The target is the yippee-like protein At3g55890 from Arabidopsis thaliana.

Target sequence: MGRVFMVDLEGNIYICKLCKTHLSTDQDIMSKSFQCKNGRAYLFNNVVNVSVGEKEDRMMITGLHNVVDIFCVGCGSNVGWKYEFAHEKSQKYKEGKSVLELYKISGPHDSNDLVSDGDDA

Starting nanobody, numbered sequentially along the chain: EVQLVESGGGLVQPGGSLTLSCAASGFTFSTYYMAWYRQAPGKKRELVAGVSTDGYTRYMDSVKGRFTISRDNAKNSVYLQMNSLRAEDTAVYYCAASDFFSDYPQYWGQGTLVTVSS

Structure prediction before any mutation:
Amino acid sequence: MGRVFMVDLEGNIYICKLCKTHLSTDQDIMSKSFQCKNGRAYLFNNVVNVSVGEKEDRMMITGLHNVVDIFCVGCGSNVGWKYEFAHEKSQKYKEGKSVLELYKISGPHDSNDLVSDGDDA
Amino acid sequence: EVQLVESGGGLVQPGGSLTLSCAASGFTFSTYYMAWYRQAPGKKRELVAGVSTDGYTRYMDSVKGRFTISRDNAKNSVYLQMNSLRAEDTAVYYCAASDFFSDYPQYWGQGTLVTVSS
């Protein structure tokens, strides 16, 4: 890791499954109902400790979106994407928000404290 | 139980036309995005055309101007009119459905084969 200033979150946090970097919290969840190609995902109002990829257009069943992939700054894993623009009026609530794919993250109630220092290893 | 049942596939010559139909049941049809995807042998499944709950349509570039998607909420059905068919349109065509909050279909039909060949 280069010198990266990471944000530490508190409370019910979601972390990168690979490196445990903090990504978001329960309070930032806007929707748990997202279906994506690789499975279920959550839409978050705010995600931290990520870098962004290049903008690209994706045609989704809900219409054309401009997005950037987002990558965990701790390990470089692709954890989801951020919506930069939504062409459909009804889909504009996504703009500026990020999807985290559930198979890439661990939540506060998932794996019995993968974030916890008390775990076996 | 959600069901999407496609019909209308078959063998057609280049330049010909087909109409695909999809009958839906098991969910509130008018609140779902509907789409047709296709998958040719050895290729990834791709979105061909979609129609929103408001009737707004969209198409992949290669079919624009040749294909028309429509929905009939009274009949819980979605259609794909395919004109000026080309060999590259040969694929299994899938009806697909998603709620408002998803970016990828939640429900799929079994597919109907369209073969465009001389």
């Amino acid at each position: 890791m280069g010198r990266v200033f990471m944000v530490d979150l508190e409370g019910n946090i979601y972390i990168c499954k690979l490196c445990k970097t903090h990504l978001s919290t329960d309070q930032d969840i806007m929707s748990k109902s997202f279906q994506c190609k690789n499975g279920r995902a959550y839409l978050f109002n705010n995600v931290v400790n990520v870098s962004v990829g290049e903008k690209e257009d994706r045609m989704m069943i809900t219409g054309l979106h401009n997005v950037v992939d987002i990558f965990c700054v701790g390990c470089g894993s692709n954890v989801g994407w951020k919506y930069e623009f939504a062409h459909e009026k009804s889909q504009k609530y996504k703009e500026g928000k990020s999807v985290l794919e559930l198979y890439k993250i661990s939540g506060p109630h998932d794996s019995n404290d993968l974030v916890s220092d008390g775990d076996d290893a | 139980e959600v069901q999407l049942v496609e019909s209308g596939g078959g063998l057609v010559q280049p330049g010909g036309s087909l109409t695909l139909s999809c009958a839906a049941s098991g969910f509130t049809f008018s609140t779902y995005y509907m789409a047709w995807y296709r998958q040719a042998p050895g290729k990834k499944r791709e979105l061909v055309a979609g129609v929103s709950t408001d009737g707004y349509t969209r198409y992949m570039d290669s079919v624009k101007g040749r294909f028309t998607i429509s929905r009939d909420n009274a009949k819980n059905s979605v259609y794909l009119q395919m004109n000026s068919l080309r060999a590259e349109d040969t694929a299994v065509y899938y009806c697909a459905a998603s709620d408002f909050f998803s970016d990828y279909p939640q429900y799929w039909g079994q597919g109907t084969l369209v073969t465009v060949s001389s």

All structures and effects on binding are computed predictions, untested by experiment.

## Variant 1

The substitutions are Y33T/Y56R/A96L/Q106Y. Binder Tyr33, in CDR1, rests on target Ile61 and Thr62 and hydrogen-bonds to Ser90 and Gln91. Binder Gln106 lies against target Gln35, while binder Tyr56 and Ala96 make only glancing contact.

The variant is predicted to bind far worse, so the starting design remains the incumbent. No reliable binding arrangement emerges. Losing the ring at position 33 is a plausible cause, though it is not tested alone.

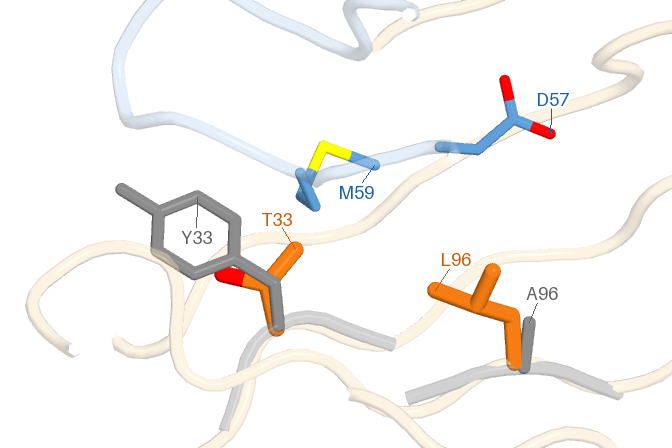
Y33T and A96L near target Asp57 and Met59, with the old binder overlaid on the new pose, old side chains gray, new ones orange and target residues blue. Throughout, dashed lines are the polar contacts of just the one model drawn; the description keeps to bonds found in a majority of the models.

## Variant 2

Y33F/R58Y alters binder Tyr33 again, along with Arg58 in CDR2. The arginine touches target Met59 and Gly63, hydrogen-bonds to the Ile61 backbone and forms a salt bridge with Glu88.

Predicted binding is stronger, and this becomes the incumbent. Binder Phe33 gives up the hydroxyl's hydrogen bonds but stays against target Ile61 and Thr62. Binder Tyr58 loses the salt bridge, keeps the backbone bond and adds packing against target Ile61. Covering this largely nonpolar patch appears to outweigh the lost polar contacts.

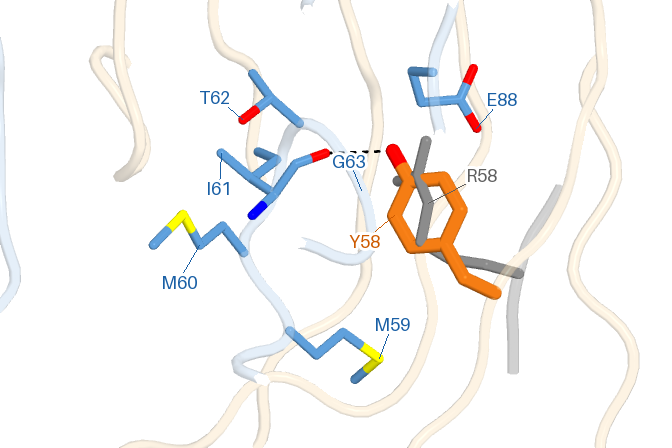
R58Y beside target Met59 through Gly63 and Glu88.

## Variant 3

F33Y/G55S/Y58G/F101Y changes both new binder rings at target Ile61. It also replaces binder Phe101, which meets target Tyr93 from CDR3, and binder Gly55, which has no lasting contact.

The combination is predicted to be severely damaging. Binder Gly58 only grazes target Met59, and CDR3 loses backbone hydrogen bonds to target Gln35 and Thr62. Binder Tyr33 regains its original bonds, so removing the side chain at 58 is the likelier fault.

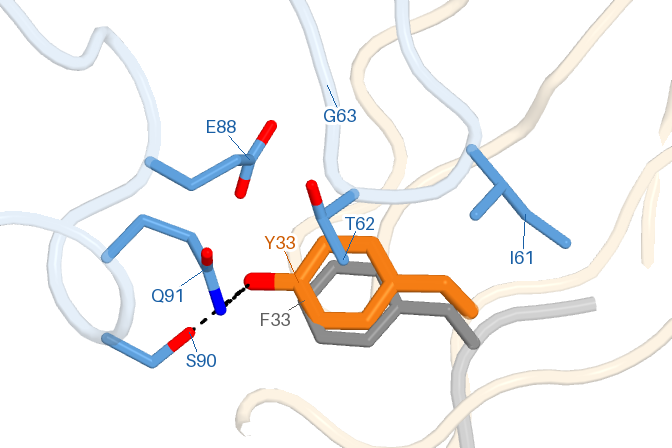
F33Y among target Ile61, Thr62, Glu88, Ser90 and Gln91.

## Variant 4

Y56R/F101D puts charges in place of binder Tyr56 and Phe101, which lean on target Glu88 and Tyr93, respectively.

The pair is predicted to be tolerated, with no clear gain, and the incumbent stays. Binder Arg56 forms a salt bridge with target Glu88, and binder Asp101 hydrogen-bonds to target Ser31 and Tyr93. Lost packing elsewhere and the approach of binder Lys44 to the like-charged target Lys37 may offset these gains.

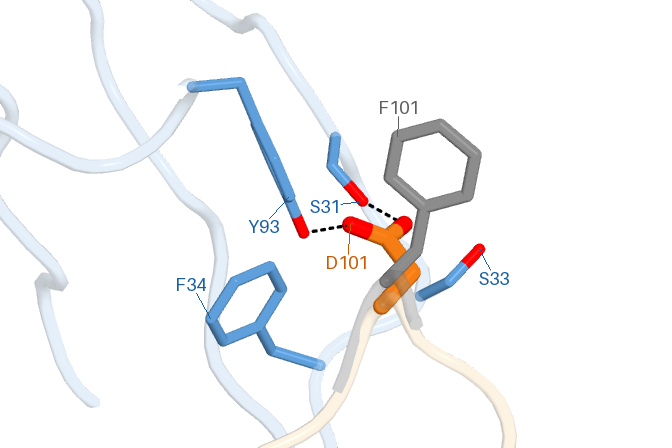
F101D with target Ser31, Ser33, Phe34 and Tyr93.

## Variant 5

F100V/F101D replaces adjacent binder rings. Phe100 bonds through its backbone to target Gln91 and Tyr93, and Phe101 contacts that same tyrosine.

Predicted binding is probably weaker, and the pair is set aside. Binder Val100 preserves the backbone bonds, and Asp101 bonds to target Ser33 and Tyr93. However, binder Asp103 loses its backbone pairing with target Gln35, suggesting a less well seated loop.

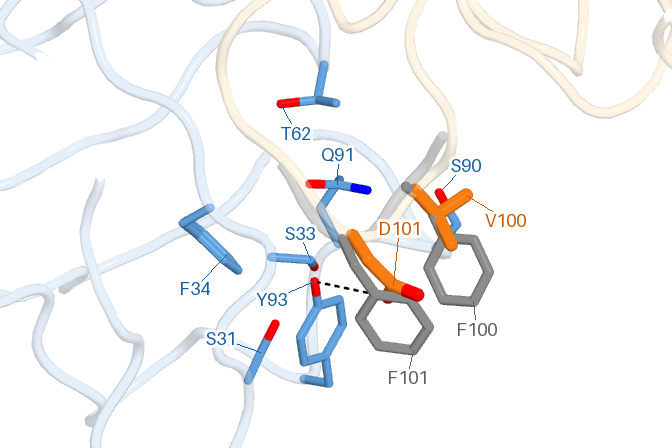
F100V and F101D near target Ser33, Phe34, Gln91 and Tyr93.

## Variant 6

In A35I/Y58L/S102F/P105G, three of the replaced binder residues, Ala35, Tyr58 and Pro105, touch target Ile61. The fourth, Ser102, hydrogen-bonds to target Gln35 and Thr62.

This variant is predicted to bind much worse than the incumbent, and its placement is uncertain. Crowding at 35 or 102, loss of the tyrosine's bond and a loop loosened by glycine are all possible reasons.

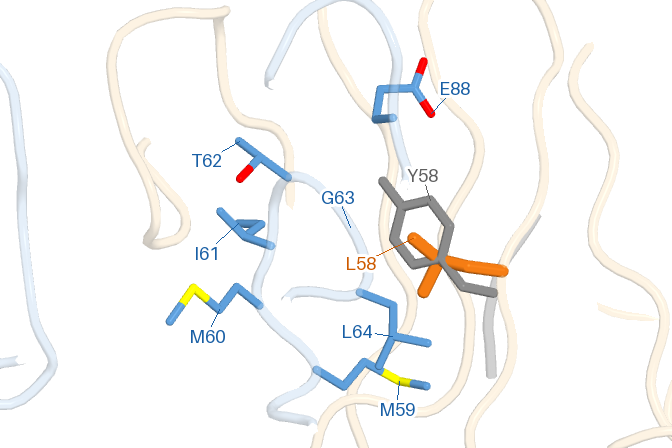
Y58L alongside target Met59 through Leu64 and Glu88.

## Variant 7

F33Q/Y58M/D103I replaces the two rings on target Ile61, together with binder Asp103. This aspartate pairs with the backbone of target Gln35, hydrogen-bonds to Tyr83 and forms a salt bridge with Lys94.

Predicted binding is far weaker, and the incumbent stands. The new contacts cannot be assigned reliably. Isoleucine cannot supply a carboxylate's polar interactions, which may compound the loss of both rings.

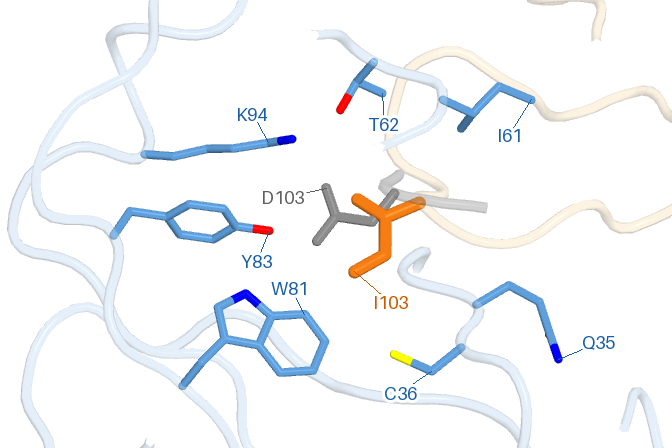
D103I amid target Gln35, Cys36, Trp81, Tyr83 and Lys94.

## Variant 8

D99Q/F100D/P105F lies entirely within CDR3. Binder Asp99 brushes target Thr62, binder Phe100 makes its backbone bonds, and binder Pro105 sits against target Ile61.

The set is predicted to be highly damaging and is dropped. No dependable complex is found. One possibility is that phenylalanine cannot fit the space occupied by the compact proline.

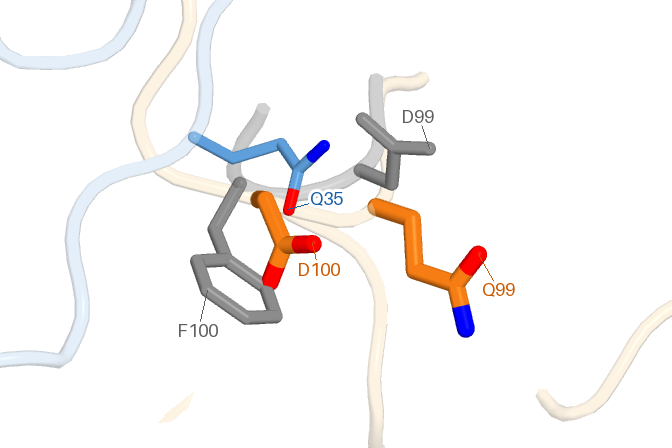
F100D and D99Q with target Gln35, the old binder overlaid on the new pose.

## Variant 9

Y56H/P105L exchanges binder Tyr56, next to target Glu88, and binder Pro105, next to target Ile61.

Against the incumbent, predicted binding is much weaker, with no trustworthy pose. Position 56 accepts arginine in variant 4, so suspicion falls on losing the proline, whose ring may hold CDR3 in shape. Histidine could still contribute.

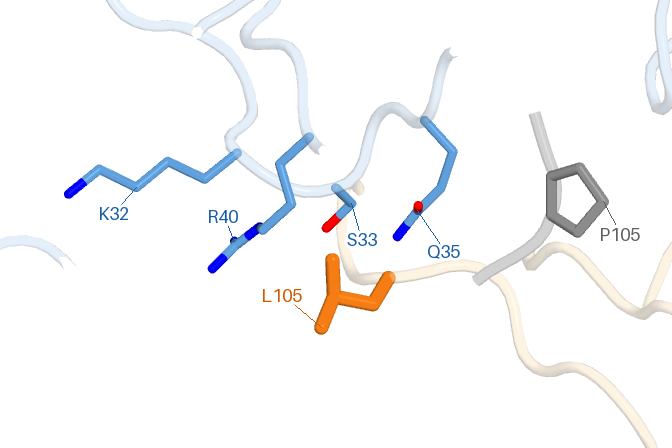
P105L near target Lys32, Ser33, Gln35 and Arg40, with the old binder superimposed on the new pose.

## Variant 10

F33Y/Y58M/F100I revisits binder Phe33 and Tyr58, both on target Ile61, and binder Phe100, whose backbone engages target Gln91 and Tyr93.

The variant is predicted to bind worse, though with some doubt, and is not kept. Binder Tyr33 bonds to target Glu88 and Ser90, and binder Ile100 retains the backbone bonds. Methionine at 58 covers the same target residues as tyrosine but lacks its hydrogen bond to the Ile61 backbone, a possible cost.

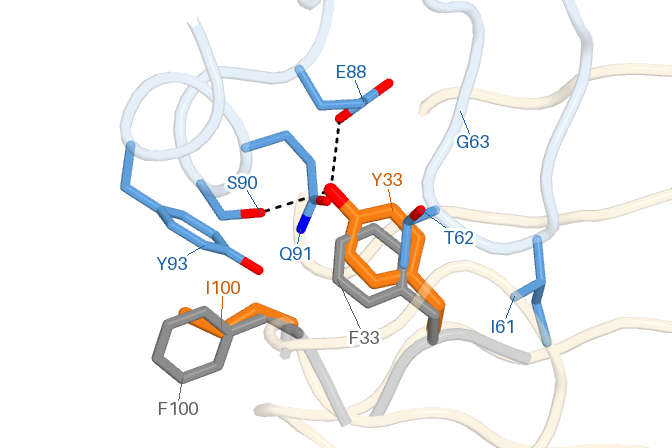
F33Y and F100I with target Ile61, Thr62, Glu88, Ser90, Gln91 and Tyr93.

## Variant 11

Y56R/F101D/Q106N again replaces the binder rings touching target Glu88 and Tyr93. It also shortens binder Gln106, which has no persistent contact in the incumbent.

Together these are predicted to be advantageous, giving a new incumbent. Binder Arg56 forms its salt bridge with target Glu88, and binder Asp101 hydrogen-bonds to target Ser31, Ser33 and Tyr93. Only Q106N separates this from variant 4, so it tips the balance in this background. The asparagine merely skims target Gln35, suggesting an indirect effect on the loop.

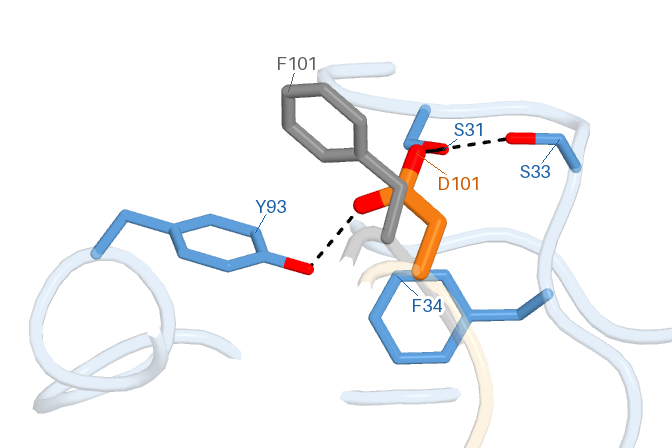
F101D facing target Ser31, Ser33, Phe34 and Tyr93.

## Variant 12

T31D/G55S/T57A changes three binder residues that make no consistent contact with the target.

Predicted binding is weaker, leaving the incumbent in place. The new residues also lack stable contacts, while binder Asp101 loses its bond to target Ser33. The contacts give no clear explanation, although glycine at 55 may permit a turn that serine strains.

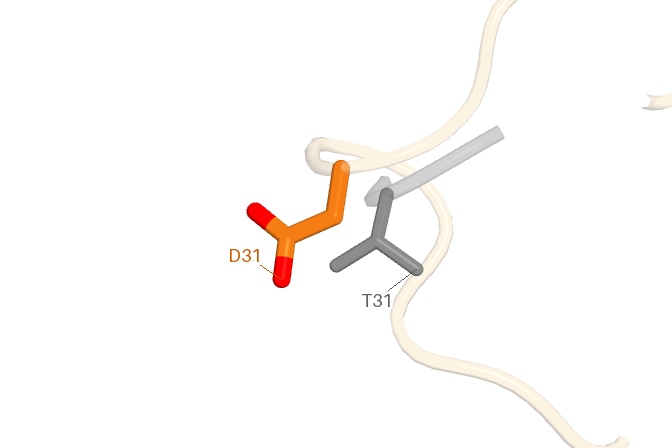
T31D, with no target residue close enough to be drawn.

## Variant 13

F33I/A35F/Y58L/S98F replaces binder Phe33, Ala35, Tyr58 and Ser98, all gathered around target Ile61.

The result is predicted to bind far worse and is discarded. Its position on the target is unresolved. Every new side chain is hydrophobic, which suggests that this patch needs a particular arrangement of large and small residues as well as nonpolar surface.

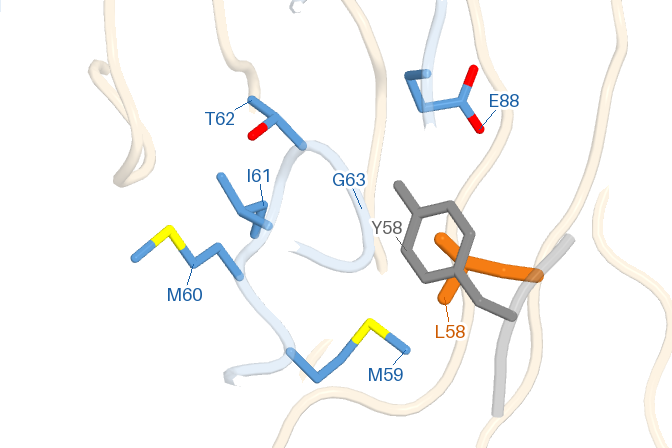
Y58L next to target Met59 through Gly63 and Glu88.

## Variant 14

F33M/D101I/Y104Q/P105T affects binder Phe33 and Pro105 at target Ile61, plus the hydrogen-bonding binder Asp101. Binder Tyr104 lies along target Gln35, Cys36 and Lys37, pairing backbones with Gln35.

These substitutions are predicted to be very damaging, and none is retained. Without a credible pose the cause is unclear, but several parts of the interface are probably disturbed at once.

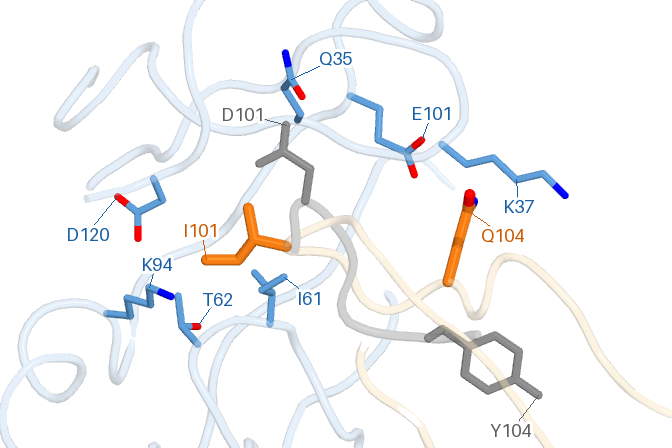
D101I and Y104Q with target Gln35, Lys37, Ile61, Thr62 and Lys94, the old binder overlaid on the new pose.

## Variant 15

In T31D/T57A/D99T/F100V, binder Thr31 and Thr57 have no regular partners, and Asp99 grazes target Thr62. Binder Phe100 rests on target Tyr93 besides making its backbone bonds.

The variant is predicted to bind slightly better and becomes the incumbent. Binder Val100 keeps those bonds, and Thr99 remains peripheral. Binder Asp54 no longer sits close to target Glu88, perhaps easing repulsion. Since T31D/T57A also occurs in variant 12, G55S looks the likelier liability there, though no variant isolates it.

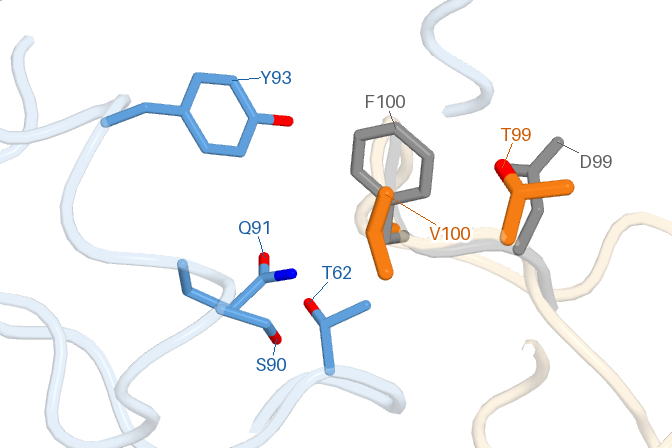
F100V and D99T beside target Thr62, Ser90, Gln91 and Tyr93.

## The resulting design

Variant 15 is the best overall and is predicted to bind far better than the start. It carries T31D/Y33F/Y56R/T57A/R58Y/D99T/F100V/F101D/Q106N.

Final sequence: EVQLVESGGGLVQPGGSLTLSCAASGFTFSDYFMAWYRQAPGKKRELVAGVSTDGRAYYMDSVKGRFTISRDNAKNSVYLQMNSLRAEDTAVYYCAASTVDSDYPNYWGQGTLVTVSS

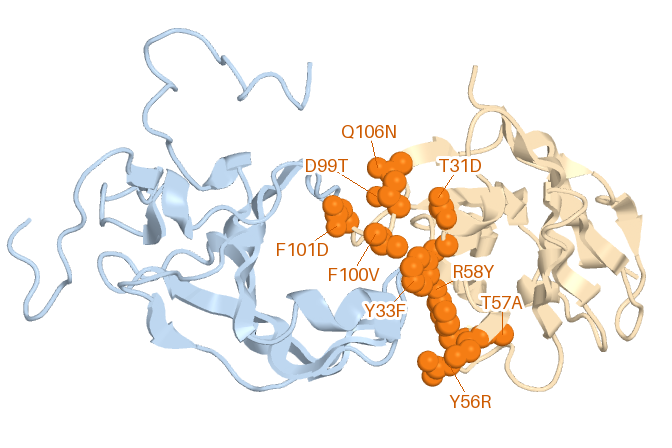
The whole final complex, with the target pale blue, the binder pale orange and side chains that differ from the start as orange spheres.

## What the predictions favor

The predictions favor a close-fitting enclosure for target Ile61. The binder builds it from aromatic Phe33 and Tyr58, small Ala35 and Ser98, and rigid Pro105, with the tyrosine also bonding to the target backbone.

Around this core, they favor matched polar groups. Binder residues 102 to 104 hydrogen-bond to the backbone of target Gln35, while the aspartate at 103 engages target Tyr83 and Lys94. Binder Arg56 complements target Glu88 and binder Asp101 bonds to target Tyr93, although their predicted advantage appears only alongside Q106N. Binder position 100 works mainly through its backbone and can accommodate valine.

The changes to avoid are inferred from combinations, so individual blame is tentative. They include replacing binder Pro105, removing the rings at 33 or 58, enlarging 35, 98 or 102, losing the carboxylate at 103 and putting serine at 55. Each occurs only in variants with weaker, or probably weaker, predicted binding.